A helical minibinder against a Lachnospiraceae sigma factor

A phenylalanine on one of the target's helices marked the site, with aliphatic side chains and charged residues nearby. The target was an ECF-subfamily RNA polymerase sigma-70 factor from Lachnospiraceae, and the binder was an 80-residue miniprotein. All complexes were modeled, so the structures and binding outcomes are predictions rather than measurements.

Target sequence: MQEFQKLYEKYNQYLYNFMLKLTNSNADLADELTQETFYQVYLSLPKYRGDSSVLTWICAIAKNVCRRYYKKNPATAEFEQIESAFMKDGEVTSMEERAEQKEIFSHAVQEIMGLKEKYRDVLIYRLFFDMSFHEIAEVMGIKENSAKVIYHRGKNMIRERMEGYGDEG

Starting binder: SFRRRVLRILRRVLRRARRFERAAASGSVSPREAMSVLMDVISAYALAVLMDDGDDESPEARELRRLRRAIARLKRRLTQ

Folding the sequences together gives this model.
Amino acid sequence: MQEFQKLYEKYNQYLYNFMLKLTNSNADLADELTQETFYQVYLSLPKYRGDSSVLTWICAIAKNVCRRYYKKNPATAEFEQIESAFMKDGEVTSMEERAEQKEIFSHAVQEIMGLKEKYRDVLIYRLFFDMSFHEIAEVMGIKENSAKVIYHRGKNMIRERMEGYGDEG
Amino acid sequence: SFRRRVLRILRRVLRRARRFERAAASGSVSPREAMSVLMDVISAYALAVLMDDGDDESPEARELRRLRRAIARLKRRLTQ
């Protein structure tokens, strides 16, 4: 009980910021995924054995929550269009450009989630959790240099998958 | 091309974020606008990192790396 409260206070803002990145600023969804992560942390806390850091353990739970959500909701990369309602009645070009940005970023996230586990996880940890390669190595039980190699290979895979996206026009 | 689309996005986000910083210095920005700008910057940074090919020396690749560095500096300022 007291241990859970301390974990929530320490990591709540960090996880919420992560979920905002993944949901492309969908605050309601980000809040939902954050709450689900802490619910799973709460349920798992009595069984936590301390064989990894607390951050490592929480990040693993958060990753699984996100993976399950995106697997069930692949169209969530289809960003909700409503947030633009309060934009200045500026130019159609500006709205089209913002939609293009959201589409491209959502596609990149979908491609990352579709990679084999080790590449997906290293990219998520590095790009969205801002973890050092040393921290990533600890989380995954691998050498730091291996985490760097996996990261660079994963980036190349995503770049290749993203190139040509939308060129058929 | 896809890379040119990404470059356009990076340039736009950088301009928006710099404009936001100037407005923020005068105290005339809303929390909602601040969050929107921050998420744009985080998203643009991720795209720039993912598209960066360190072995490519084309003018477009050099511009992408320059924009990535500029966005990284901005991201750091906005998250402090």

Each candidate introduced mutations into the template, the best binder so far, and was compared with it.

(1) Leu38Lys altered a residue in the binder's second helix that had no persistent contact with the target. The mutation was predicted to stabilize the complex and entered the template. The lysine made no lasting contact either, leaving the gain unexplained.

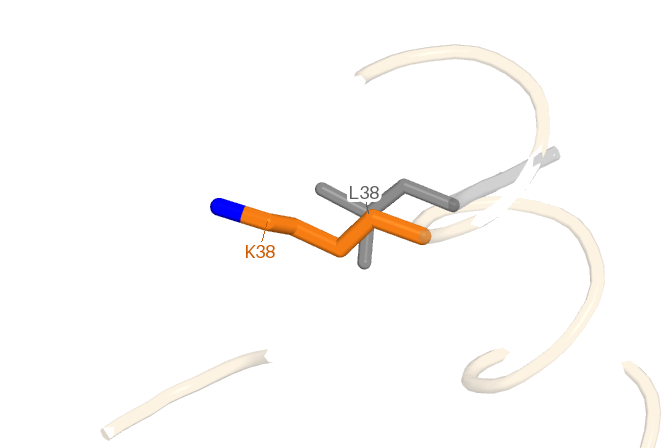
Leu38Lys, with no target residue near enough to draw; close-ups show old side chains in gray, new ones in orange and target residues in blue. In every panel, a dashed line is a polar contact in that particular model; only those that persist from model to model count as bonds in the text.

(2) Leu47Tyr/Asp53Tyr replaced a leucine lying against target Ile104 and Phe105 and a loop aspartate salt-bridged to target Arg159. Predicted binding was far inferior. The binder shifted, Tyr47 lost Phe105, and Tyr53 touched Arg159 without pairing charges. Poorer nonpolar fit and the lost bridge may both have contributed.

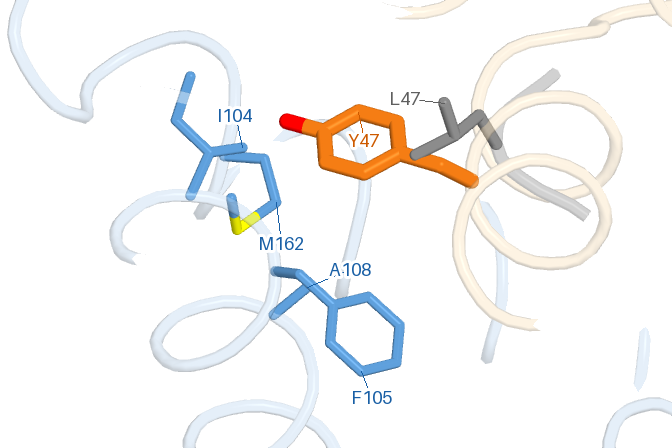
Leu47Tyr beside target Ile104, Phe105, Ala108 and Met162.

(3) Phe2Ile/Ile42Tyr changed a first-helix residue touching target Ile104, Met162, Glu163 and Tyr165, and a second-helix residue against target Lys21. The computed verdict was improvement, and both mutations were kept. Ile2 gave up Tyr165, Tyr42 still met Lys21, and binder Arg12 gained a hydrogen bond to target Gln101. Other contacts disappeared, and neither mutation could be credited alone.

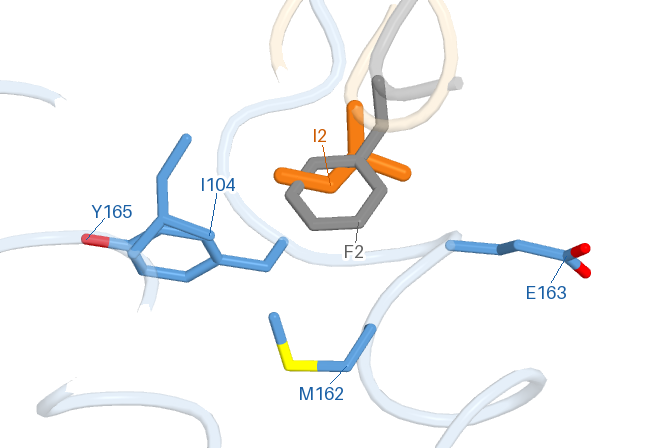
Phe2Ile among target Ile104, Met162, Glu163 and Tyr165.

(4) Val49Phe enlarged a second-helix side chain resting on target Leu127. The variant was expected to bind worse. The ring reached the same leucine but found no new partner, suggesting that extra nonpolar bulk was of little use there.

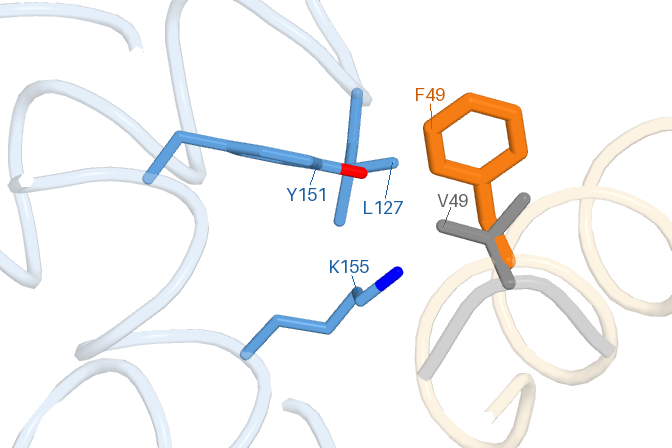
Val49Phe near target Leu127, Tyr151 and Lys155.

(5) In Arg12Leu/Ser43Ala/Leu50Phe, the arginine had touched target Glu97, the serine Phe105, and the leucine Leu127 and Ile158; the arginine and serine had also hydrogen-bonded to target Gln101. Predicted stability was essentially unchanged, and the template stayed. As the binder moved, Phe50 added target Ile112, Leu123 and Lys155, perhaps offsetting the loss of those hydrogen bonds.

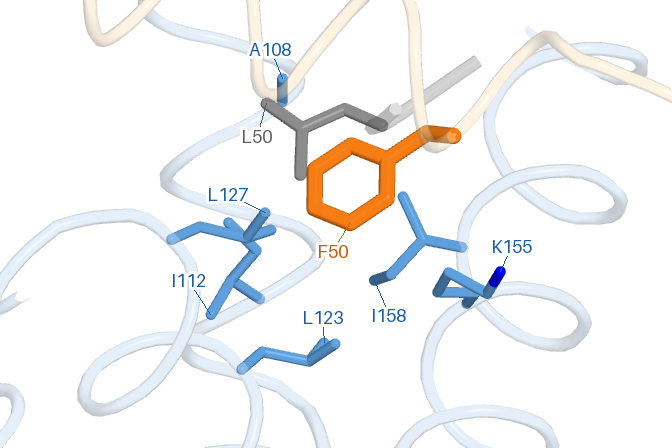
Leu50Phe among target Ala108, Ile112, Leu123, Leu127, Lys155 and Ile158.

(6) Arg4Lys/Arg19Gln/Leu50Asn exchanged two arginines with little or no target contact, along with the leucine against target Leu127 and Ile158. Modeled binding proved greatly inferior. Asn50 lost Leu127, though its backbone hydrogen-bonded to that of target Arg159. A polar amide in nonpolar surroundings was the likeliest cause, although it was not tested alone.

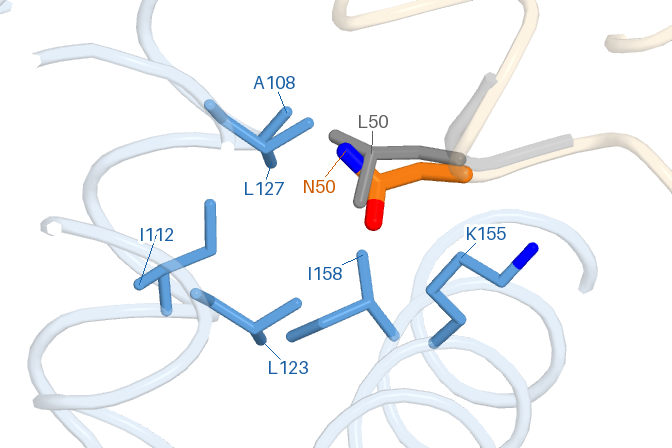
Leu50Asn near target Ile112, Leu123, Leu127 and Ile158.

(7) Leu10Ala shortened a first-helix residue with no regular target partner. The prediction was no appreciable change, and the template kept leucine. Alanine likewise stayed out of the interface.

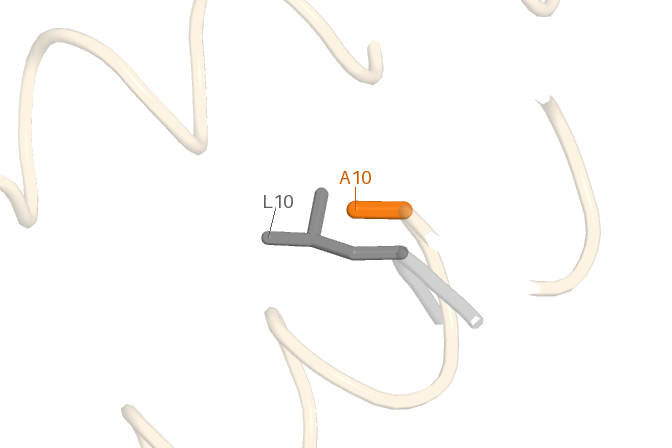
Leu10Ala, with no target residue close enough to show.

(8) Arg3Ala/Leu50Phe removed an arginine that grazed target Glu163 and enlarged the leucine on target Leu127 and Ile158. This candidate bound worse in the model. Phe50 added target Ala108 and Ile112, but Ala3 touched nothing consistently and binder Met51 left target Arg159. The wider ring contact apparently did not cover these losses.

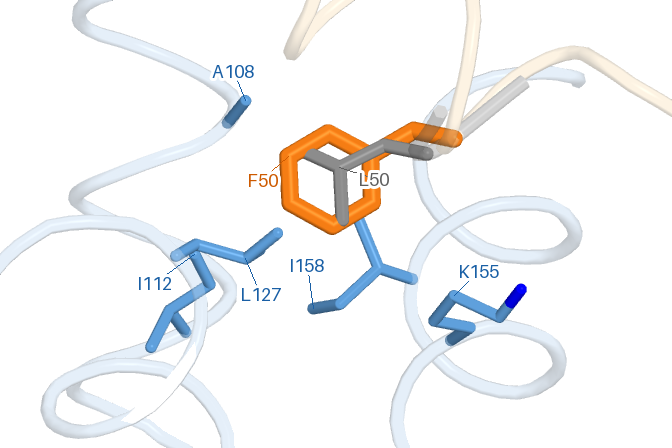
Leu50Phe with target Ala108, Ile112, Leu127, Lys155 and Ile158.

(9) Arg12Leu/Leu50Phe again replaced the arginine at target Glu97 and Gln101 and the leucine at target Leu127 and Ile158. The pair was predicted to destabilize the complex. Phe50 reached target Ala108 and Ile112, while both Leu12 and binder Asp40 lacked the earlier hydrogen bonds to Gln101. Candidate 5 differed only by Ser43Ala and had held level, suggesting that the alanine helped.

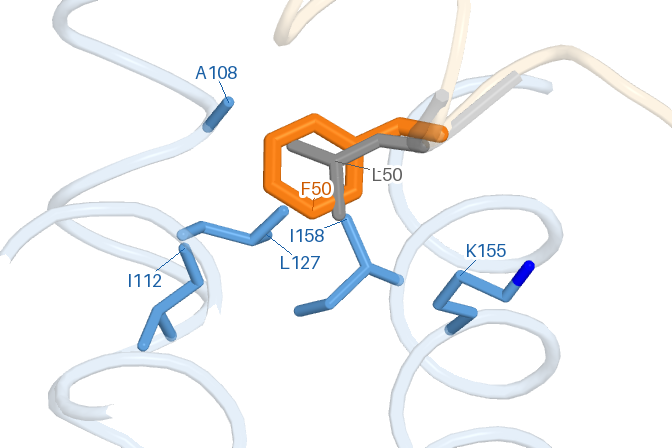
Leu50Phe facing target Ala108, Ile112, Leu127 and Ile158.

(10) Ala17Val/Ser43Ala/Val49Glu changed an alanine outside the interface, the serine at target Gln101 and Phe105, and the valine on target Leu127. Predicted binding was superior, and all three mutations joined the template. Val17 remained out of contact and Ala43 retained Phe105. Glu49 kept Leu127 while gaining a hydrogen bond to target Tyr151 and a salt bridge to target Lys155. Glutamate's methylenes and carboxylate plausibly suited this mixed surface, though its share of the gain was not isolated.

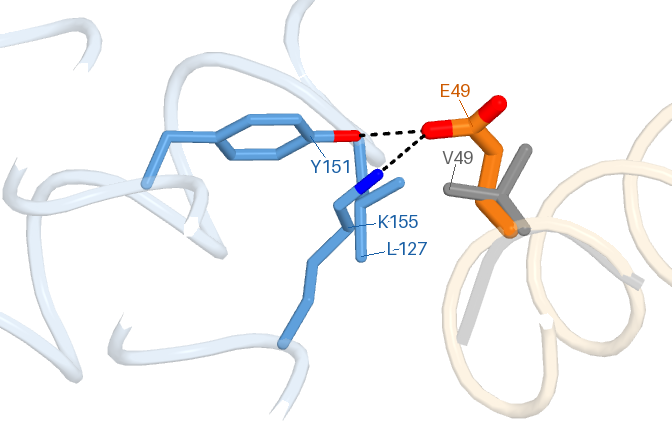
Val49Glu beside target Leu127, Tyr151 and Lys155.

(11) Ile2Val/Leu50Phe trimmed the residue on target Ile104, Met162 and Glu163 and enlarged the one on target Leu127, Lys155 and Ile158. The computed verdict was about even, so neither was adopted. Phe50 gained target Ala108 and Ile112, but Val2 lost Ile104 and binder Arg3 lost its salt bridge to Glu163. Gains and losses may have canceled.

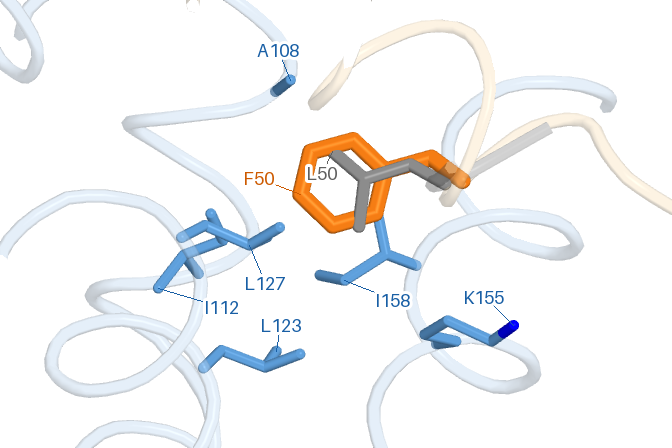
Leu50Phe amid target Ala108, Ile112, Leu123, Leu127 and Ile158.

(12) Ala46Phe/Leu50Tyr/Asp53Glu replaced an alanine skimming target Phe105, Leu127 and Phe128, the leucine on target Leu127, Lys155 and Ile158, and the aspartate paired with target Arg159. The variant was expected to bind much worse. Phe46 made broad nonpolar contact, but Tyr50 lost Leu127 and Glu53 failed to hold the salt bridge despite its charge. Neighboring rings may have crowded one another.

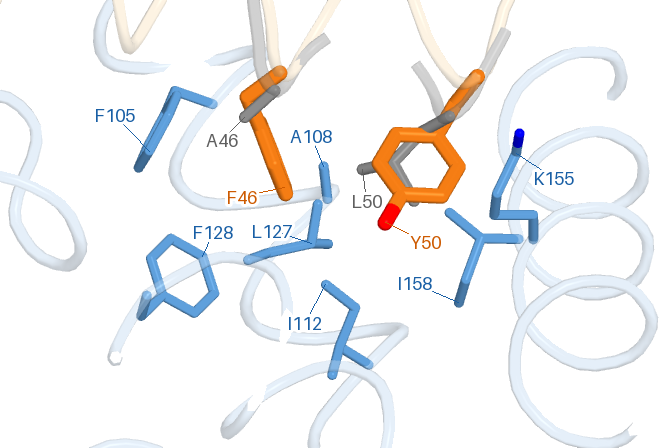
Leu50Tyr and Ala46Phe near target Phe105, Ile112, Leu127, Phe128 and Ile158.

(13) Arg5Asn/Glu49Gln neutralized an arginine bridged to target Glu100 and Glu103 and the glutamate bonded to target Tyr151 and Lys155. The modeled complex was destabilized. Asn5 still touched target Glu100 and Ile104, and Gln49 target Leu127, but the polar bonds were gone. Charge probably mattered at one or both positions.

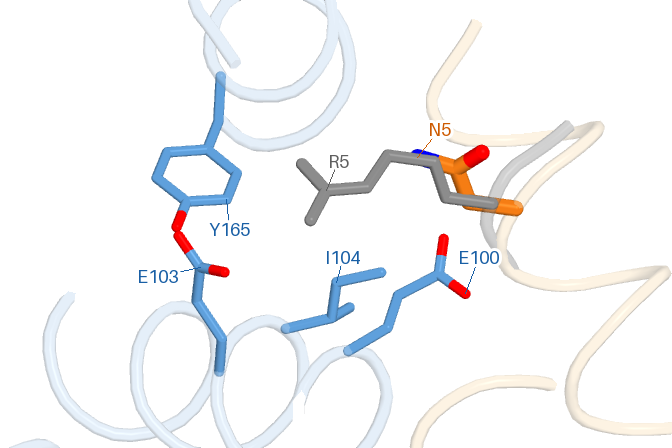
Arg5Asn near target Glu100, Glu103, Ile104 and Tyr165.

(14) Asp52Glu lengthened a loop residue whose backbone hydrogen-bonded to target Arg159. Predicted binding was indistinguishable from the template's, and aspartate stayed. The bond persisted, presumably because it did not involve the side chain.

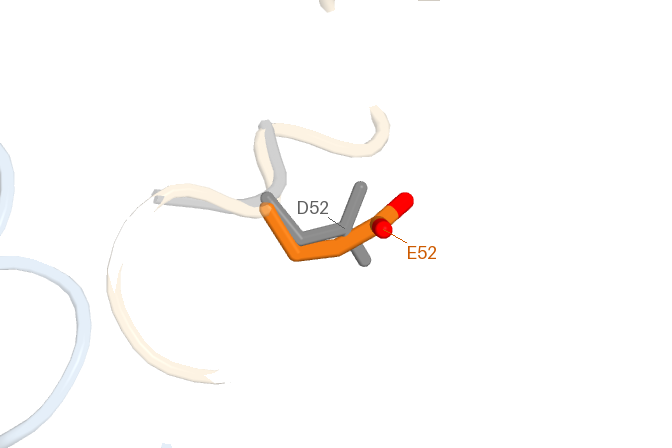
Asp52Glu, with no target residue within drawing range.

(15) Ile9Tyr/Glu49Arg/Asp53His replaced an isoleucine on target Gln101 and Ile104 and the acids paired with target Lys155 and Arg159. The prediction was severe impairment. The binder shifted, Tyr9 lost Ile104, and Arg49 bridged to target Asp130 but lay near the like charge of target Arg126. New hydrogen bonds, from Tyr9 to target Asn24 and His53 to target Asn156 and Arg159, apparently could not replace the original pairings.

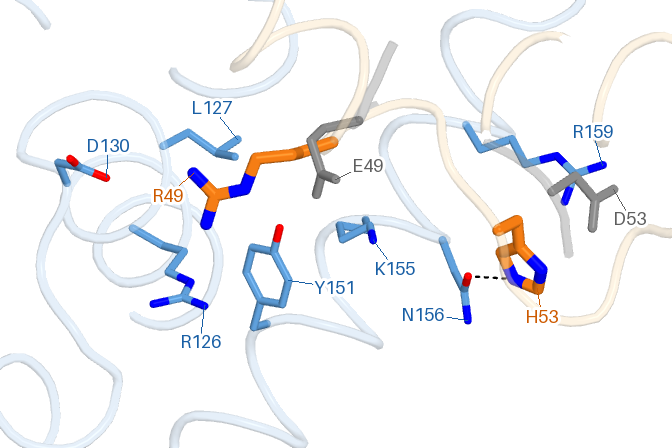
Glu49Arg and Asp53His with target Arg126, Asp130, Lys155, Asn156 and Arg159.

(16) Arg3Lys/Asp40Glu preserved the charges of residues salt-bridged to target Glu163 and hydrogen-bonded to target Gln101, respectively. The candidate was computed to bind worse. Lys3 only brushed Glu163, and Glu40 touched Gln101 without bonding, suggesting that reach and geometry mattered as well as charge.

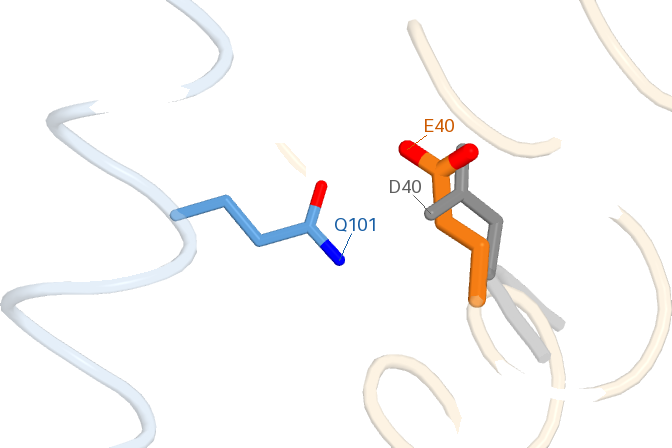
Asp40Glu beside target Gln101.

(17) Val13Ala/Asp40Arg/Asp53Gly changed a valine at the fringe of target Gln101, the aspartate bonded to that glutamine, and the aspartate paired with target Arg159. A less stable complex was predicted. The binder moved, Arg40 and Gly53 scarcely reached their partners, and binder Arg12 and Asp52 lost their hydrogen bonds to Gln101 and Arg159. Both polar anchors seemed to have loosened.

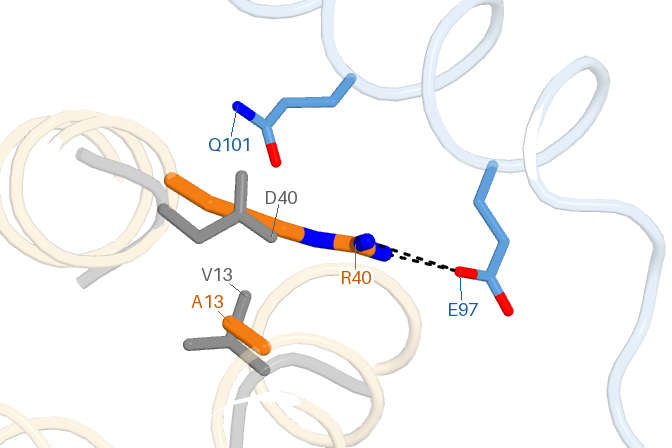
Asp40Arg and Val13Ala near target Glu97 and Gln101.

(18) Ala43Asn placed an amide where a methyl group had met target Phe105. Predicted binding was inferior. Asn43 still touched the ring, but the binder shifted and its Leu50 lost target Lys155. The position probably had little room for a larger polar group.

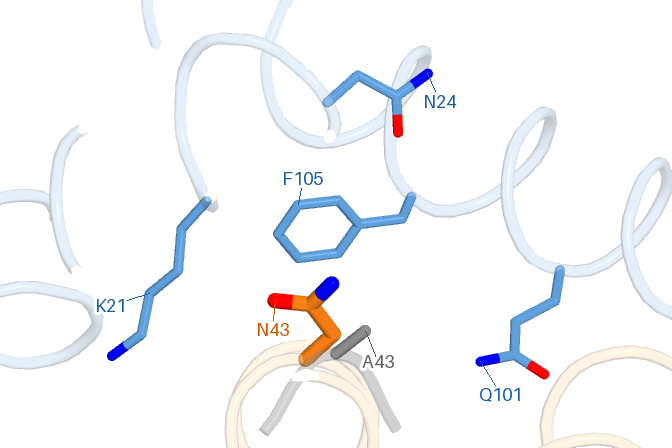
Ala43Asn among target Lys21, Asn24, Gln101 and Phe105.

The best design was candidate 10, carrying Phe2Ile/Ala17Val/Leu38Lys/Ile42Tyr/Ser43Ala/Val49Glu. Its interface was modeled with confidence, and it was predicted to bind far better than the starting design.

Final binder: SIRRRVLRILRRVLRRVRRFERAAASGSVSPREAMSVKMDVYAAYALAELMDDGDDESPEARELRRLRRAIARLKRRLTQ

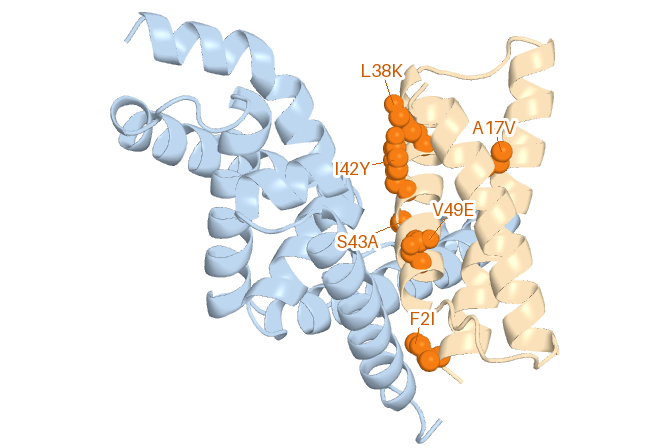
The final complex, with the target in pale blue, the binder in pale orange and side chains that differ from the start as orange spheres.

The predictions favored a nonpolar center of moderate size: binder Ile2, Ile9 and Leu47 against target Ile104, a small Ala43 against target Phe105, and Leu50 against target Leu127 and Ile158. Phenylalanine at position 50 touched more of the target but never yielded a better candidate, and candidates with asparagine or tyrosine there fared far worse.

Around that center, the predictions favored complementary polar groups. Binder Arg3 and Arg5 faced target Glu163, Glu100 and Glu103, Arg12 and Asp40 bonded to target Gln101, Glu49 met target Tyr151 and Lys155, and Asp53 paired with target Arg159. Every candidate that replaced Asp40, Glu49 or Asp53 lost ground, although each carried other mutations too. Binder positions 10 and 52 tolerated the substitutions tried. The models argued against added bulk at position 43, aromatic rings at 49 and possibly 47, and assuming that a side chain of the same charge would preserve a polar bond.